Q: What is the target?

A: It is a bacterial protein containing a dinitrogenase iron-molybdenum cofactor biosynthesis domain, and the binder is an antibody Fv. Every structure and effect described here is predicted, and none rests on measurement.

Q: The target sequence is: MKIVIISKAEYVAPRFDLATEVTIYSVISGRTKGEPRTVLLPGPSGDDLCGLILKEDANMIVCGGIEEEHYQYLVWKKIKVVDRVIGKTADVLSLALAGNLQAGAIVRGEVDGGSEK

The starting Fv is: VH: DVQLQESGPSLVKPSQTLSLTCSVTGDSIDNNYWSWIRKFPGNRLEYMGFVNDIGMIFYNPSLKSRISITRDTSKNQYYLDLNSVTTEDTATYYCANNNSPYWGQGTLVTVSA VL: DIVLTQSPATLSVTPGNSVSLSCRASQSVSTFLHWYQQKSHESPRLLIKYASTRLSGIPSRFSGSGSGTDFTLSINSVETEDFGMYFCQQTKELPRTFGGGTKLEIK

With each chain numbered sequentially, not by an antibody scheme, where is the site?

A: In the starting model, the heavy chain's CDR-H2 loop meets target M1, N59, M60 and K80. The light chain lies against a helix end and the following loop, from target L95 to N100. Each mutant is made from and compared with the template, the best design so far.

Q: What does light F32L+Y50V do?

A: The calculation has no real preference, so the template stays. In it, light F32 rests against target L95 and light Y50 hydrogen-bonds to target N100. The mutant, with smaller aliphatic side chains, cannot be placed reliably, so the tie does not show that those contacts are dispensable.

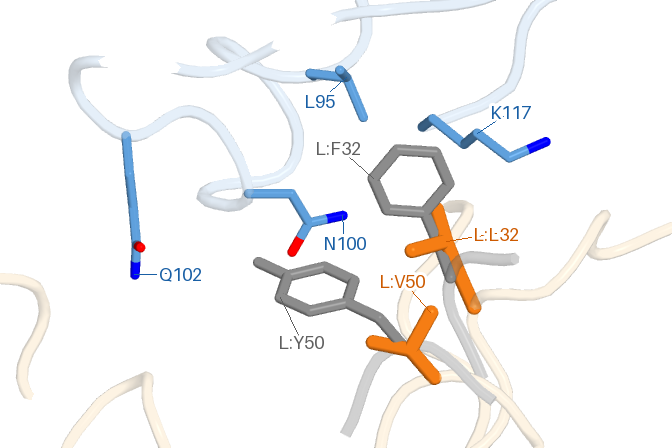
Light F32L+Y50V is shown near target L95 and N100, with old side chains gray, new ones orange and target residues blue. Only one of the repeated predictions is pictured each time, with dashes for its possible hydrogen bonds; the text goes by what most predictions agree on, which may be fewer bonds.

Q: And heavy I54L, in CDR-H2?

A: It is disfavored by the calculation and dropped. Heavy I54 sits among target M1, N59, M60 and K80. Leucine has the same size but branches farther from the backbone, so shape may matter here, although the mutant's pose is too uncertain to tell.

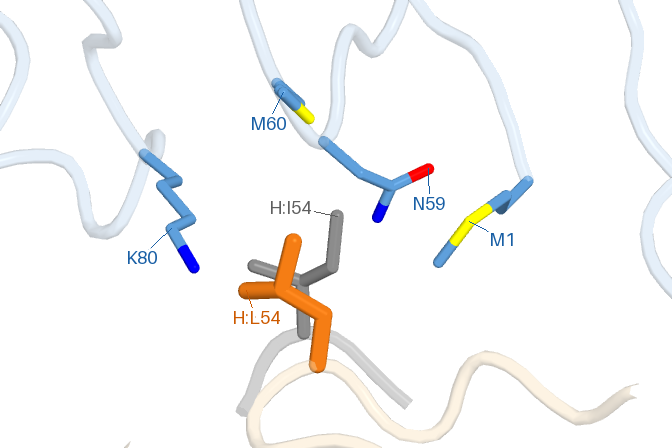
Heavy I54L is shown with target M1, N59, M60 and K80.

Q: How does light F32Y+L94V fare?

A: The calculation favors it, and it becomes the template. Light Y32 in CDR-L1 keeps the contact with target L95 while adding a hydroxyl. In CDR-L3, the shorter light V94 still meets target A98 but trades L97 for G30. Backbone hydrogen bonds also appear between heavy Y59 and target S29, and between light K92 and target S94. The Fv may be seated better, but neither substitution can be credited alone.

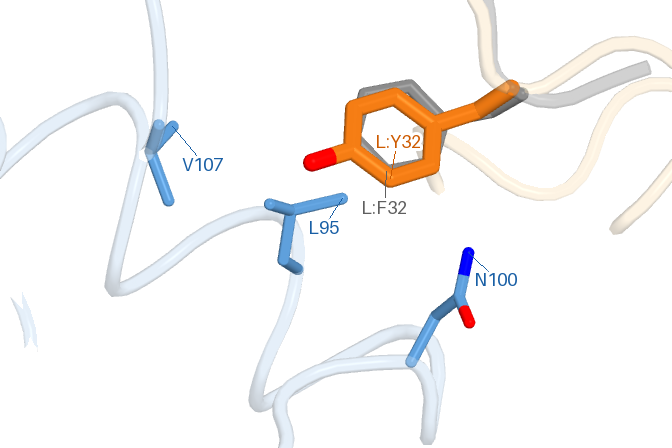
Light F32Y is shown with target L95, N100 and V107.

Q: What about heavy I54Y + light V94P?

A: This mutant is strongly favored, and both substitutions are carried forward. Heavy I54 touches target N59 and K80, whereas the tyrosine lies along target K78, I79 and K80. An aromatic ring plausibly suits the long hydrocarbon stems of those lysines. Light P94 leaves target G30 and fits against S94, L97 and A98 on the target helix, perhaps also stiffening CDR-L3. Heavy F50 gains contact with target L97 and A98, though backbone hydrogen bonds involving heavy Y59 and light T91 are lost.

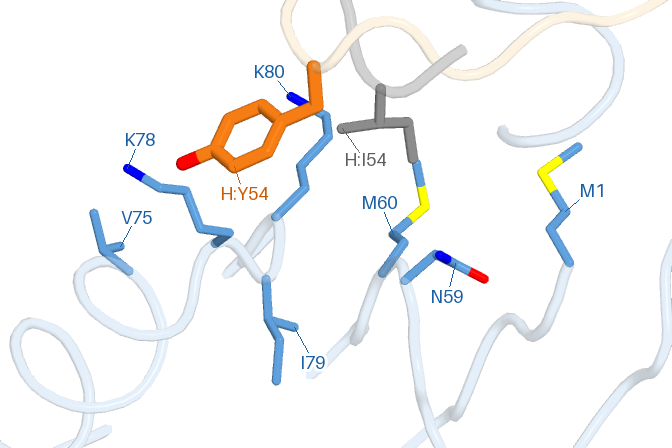
Heavy I54Y is shown among target N59, M60, K78, I79 and K80.

Q: What happens with heavy M56V+I57M?

A: It is disfavored, leaving the template unchanged. Heavy M56 spans target M1, N59 and M60, but valine reaches only M1. Heavy position 57 just grazes target M1 with either residue. Heavy F58 and Y59 also lose contact with target G30 and S29, while light D1 gains a salt bridge to target R31. Lost reach at heavy 56 is a plausible cause, though it is not isolated.

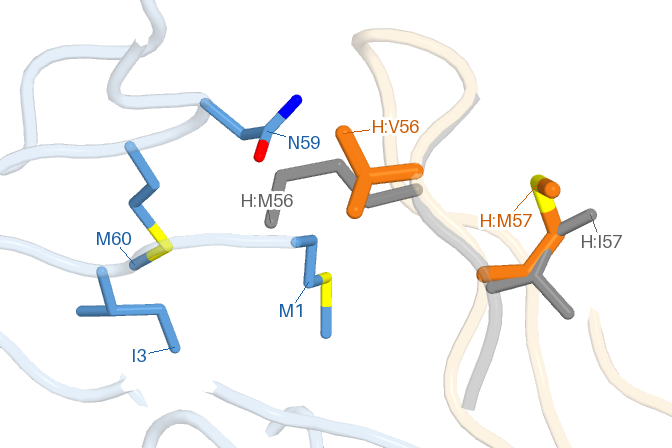
Heavy M56V+I57M is shown with target M1, I3, N59 and M60.

Q: And the reversion heavy Y54I, by itself?

A: The calculation strongly disfavors it, so tyrosine stays. Isoleucine returns to target N59 and K80, giving up K78 and I79. Heavy M56 slips off target N59 and M60 toward L97, and heavy F50 loses target A98. Because light P94 is still present, this isolates the value of heavy Y54, which seems both to cover more surface and to position its neighbors.

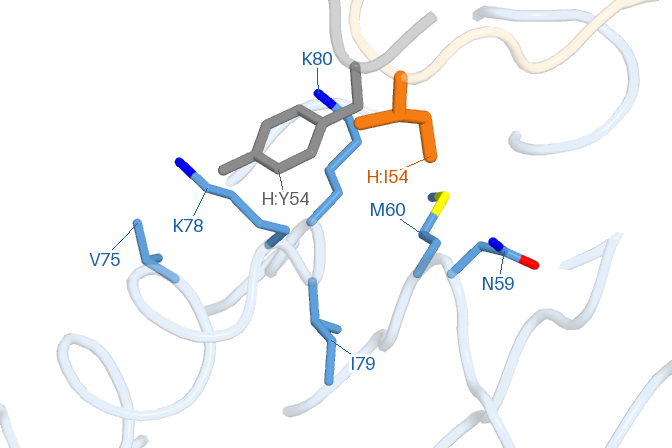
Heavy Y54I is shown beside target N59, K78, I79 and K80.

Q: What comes of heavy Y59F + light P94F?

A: It is neither favored nor disfavored, and is not kept. Heavy Y59 leans on target S29, while phenylalanine only brushes S29 and G30. Light F94 retains target L97 and A98 but exchanges S94 for G30. Light E93 loses its hydrogen bond to target S94 as other polar contacts form, including heavy Y33 to target K80. The gains and losses may cancel.

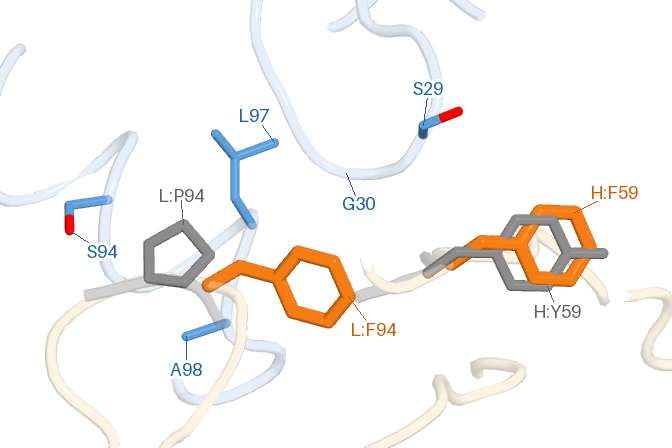
Heavy Y59F + light P94F is shown with target S29, G30, S94, L97 and A98.

Q: How about heavy Y59S?

A: Serine is favored by the calculation and joins the template. It only skims target S29 and G30, where tyrosine rests against S29, and nothing new forms elsewhere. The contacts do not explain the gain, though a small polar residue may be easier to accommodate beside this target loop.

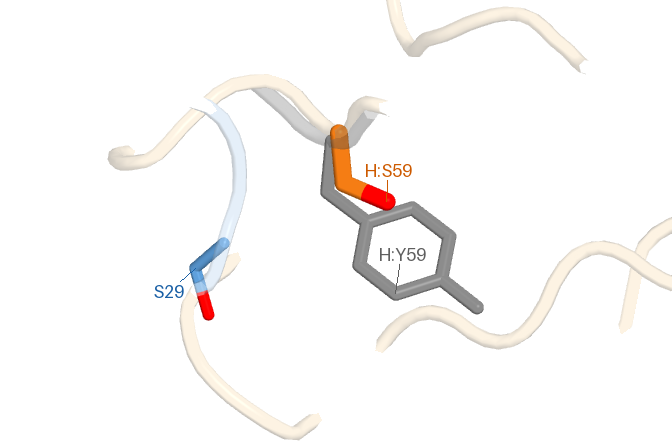
Heavy Y59S is shown next to target S29.

Q: What does light Y32F+Y50W give?

A: A disfavored mutant, so both tyrosines remain. Light F32 keeps target L95 and adds E116. In CDR-L2, light W50 meets target K117 instead of hydrogen-bonding to N100. Light E93 also loses its bond to target S94, although light T91 gains a backbone bond to target N100. Contact with the target's possibly mobile tail may be a poor exchange for the lost bonds.

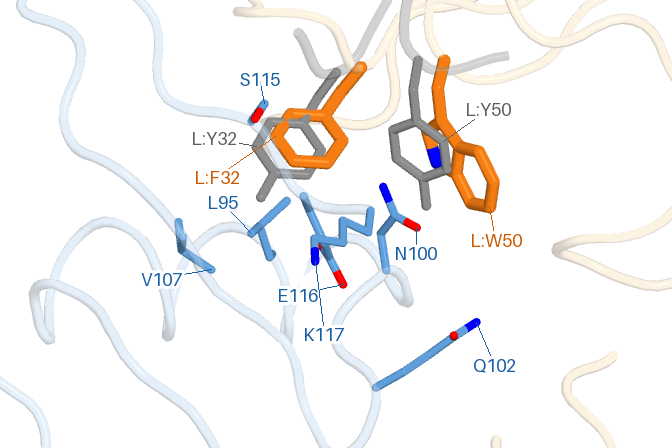
Light Y32F+Y50W is shown with target L95, N100, E116 and K117.

Q: And heavy Y33N + light S28E?

A: The calculation rates it about level with the template, which stays. Heavy Y33 in CDR-H1 hydrogen-bonds to target K80 and lies against K80 and G99. Asparagine bonds to the backbone of target G99 instead, which may compensate. Light position 28 touches target E110 as either serine or glutamate, and heavy F58 loses target I3.

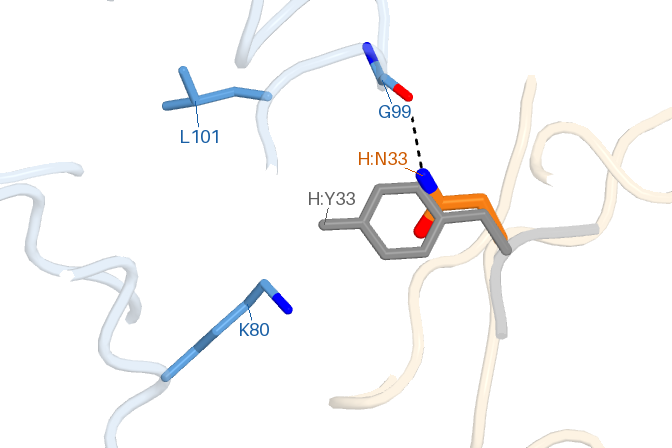
Heavy Y33N is shown with target K80, G99 and L101.

Q: How does heavy N52Y+N98F come out?

A: It is disfavored and set aside. Both asparagines make only marginal contact. Heavy Y52 now presses against target M60 and K80, while heavy F98 in CDR-H3 merely grazes target N100. Heavy D53 and M56 add packing against target K80, and heavy Y33 bonds to the backbone of target L101. These gains do not explain the result, a reminder that more contact need not mean a better design.

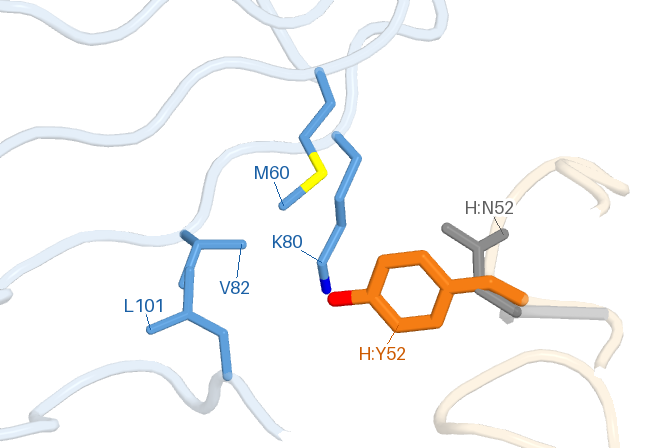
Heavy N52Y is shown with target M60, K80, V82 and L101.

Q: What about heavy F50I+I57V?

A: The calculation disfavors this pair, and it is not adopted. Heavy F50 covers target L97, A98 and G99, whereas isoleucine scarcely reaches G99. Heavy position 57 stays at the fringe of target M1. Losing the flat ring over the helix end is the likelier cause, though the substitutions are not separated.

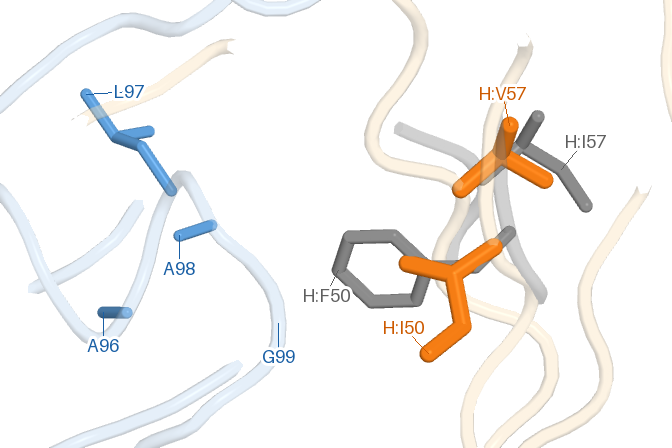
Heavy F50I+I57V is shown with target A96, L97, A98 and G99.

Q: And heavy F58Y?

A: That single added hydroxyl is strongly disfavored, so phenylalanine stays. Heavy F58 nestles against target M1, I3 and L97, all nonpolar, while tyrosine meets target G30 instead. Heavy F50 also loses target L97, and light E93 its bond to target S94. The hydrophobic patch probably offers the hydroxyl no partner, displacing the ring.

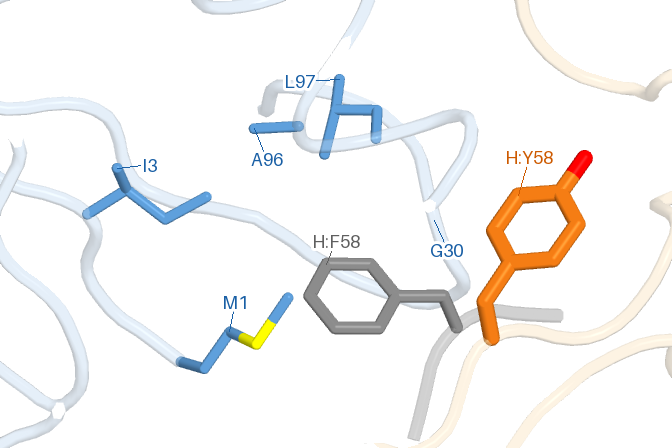
Heavy F58Y is shown among target M1, I3, G30 and L97.

Q: What is the result for light S28F+P94L?

A: It is strongly disfavored by the calculation and discarded. In the template, light S28 touches target E110 and light P94 fits against target S94, L97 and A98. The mutant has no dependable placement to compare. Losing proline's rigidity cannot simply be blamed, since the earlier pair containing light P94F is tolerated.

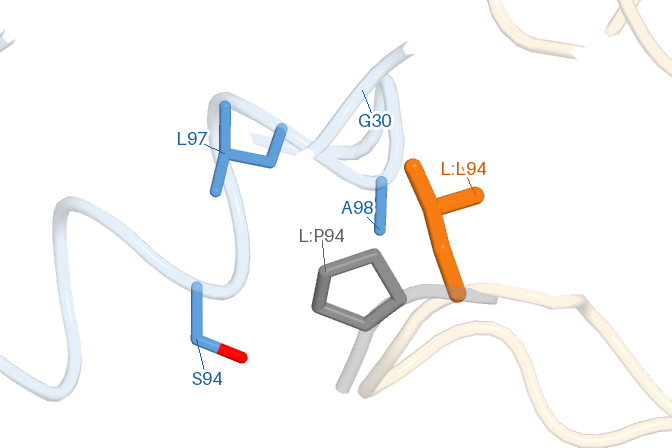
Light P94L is shown with target G30, S94, L97 and A98.

Q: How does heavy Y33G + light S28R do?

A: The calculation disfavors it by a wide margin, and the template holds. Light R28 trades contact with target E110 for a salt bridge to target D112. Heavy G33, however, has no lasting contact to replace those with target K80 and G99, and heavy F50 loses target L97. Since the pair containing heavy Y33N is tolerated, this position may need a side chain that reaches the target, though the arginine could share the blame.

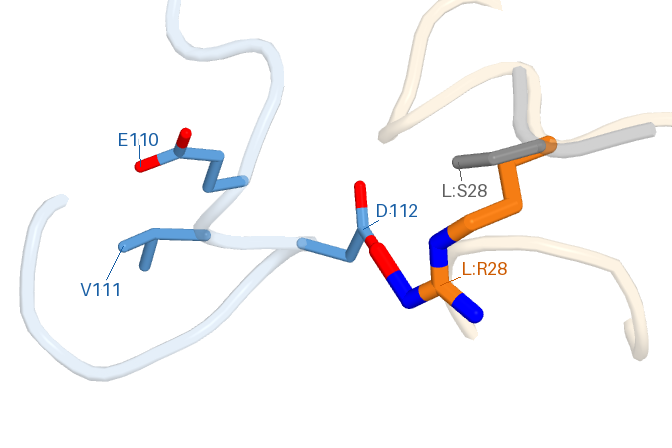
Light S28R is shown with target E110, V111 and D112.

Q: And heavy N99S + light Y32S?

A: This mutant is strongly disfavored and not retained. In the template, heavy N99 in CDR-H3 hydrogen-bonds to the backbone of target G99, and light Y32 lies against target L95. Serine may be too short for either role, but the mutant's pose is too uncertain to confirm that.

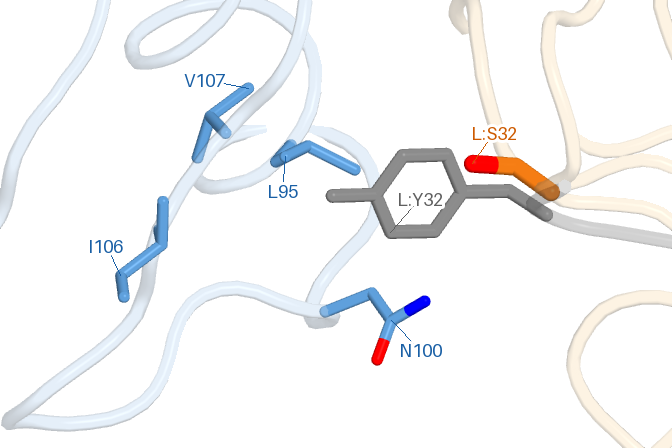
Light Y32S, laid onto the template's pose, is shown with target L95, N100, I106 and V107.

Q: Which design is best overall?

A: The one carrying heavy I54Y+Y59S and light F32Y+L94P. It is strongly favored over the start, and its interface is predicted with confidence.

Its sequence is: VH: DVQLQESGPSLVKPSQTLSLTCSVTGDSIDNNYWSWIRKFPGNRLEYMGFVNDYGMIFSNPSLKSRISITRDTSKNQYYLDLNSVTTEDTATYYCANNNSPYWGQGTLVTVSA VL: DIVLTQSPATLSVTPGNSVSLSCRASQSVSTYLHWYQQKSHESPRLLIKYASTRLSGIPSRFSGSGSGTDFTLSINSVETEDFGMYFCQQTKEPPRTFGGGTKLEIK

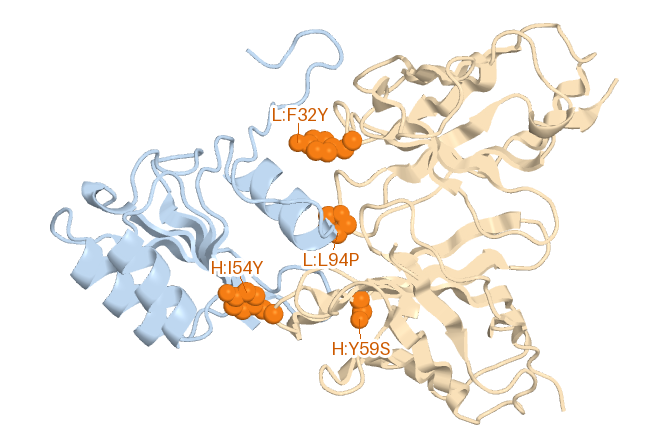
The final complex is shown with the target pale blue, the binder pale orange and side chains that differ from the start as orange spheres.

Q: What does this target want from a binder?

A: The predictions favor an aromatic and hydrophobic CDR-H2. The clearest cases are heavy Y54 along target K78 to K80, and heavy F58 against target M1, I3 and L97, with a small serine preferred at heavy 59. Paired substitutions also suggest keeping the ring of heavy F50, the reach of heavy M56 and the tyrosine at light 32. Proline fits at light 94, though it may not be the only option.

Polar contacts complete the modelled interface: heavy Y33 and D53 to target K80, heavy N99 and light R96 to the target backbone around G99, light Y50 and T91 to target N100, and light K92 and E93 to target D91 and S94.

The predictions argue against isoleucine or leucine at heavy 54 and a hydroxyl on the ring at heavy 58. Less directly, they discourage shrinking heavy 50 or 56, removing the side chain at heavy 33, putting serines at both heavy 99 and light 32, and adding bulky rings at heavy 52 and 98 together.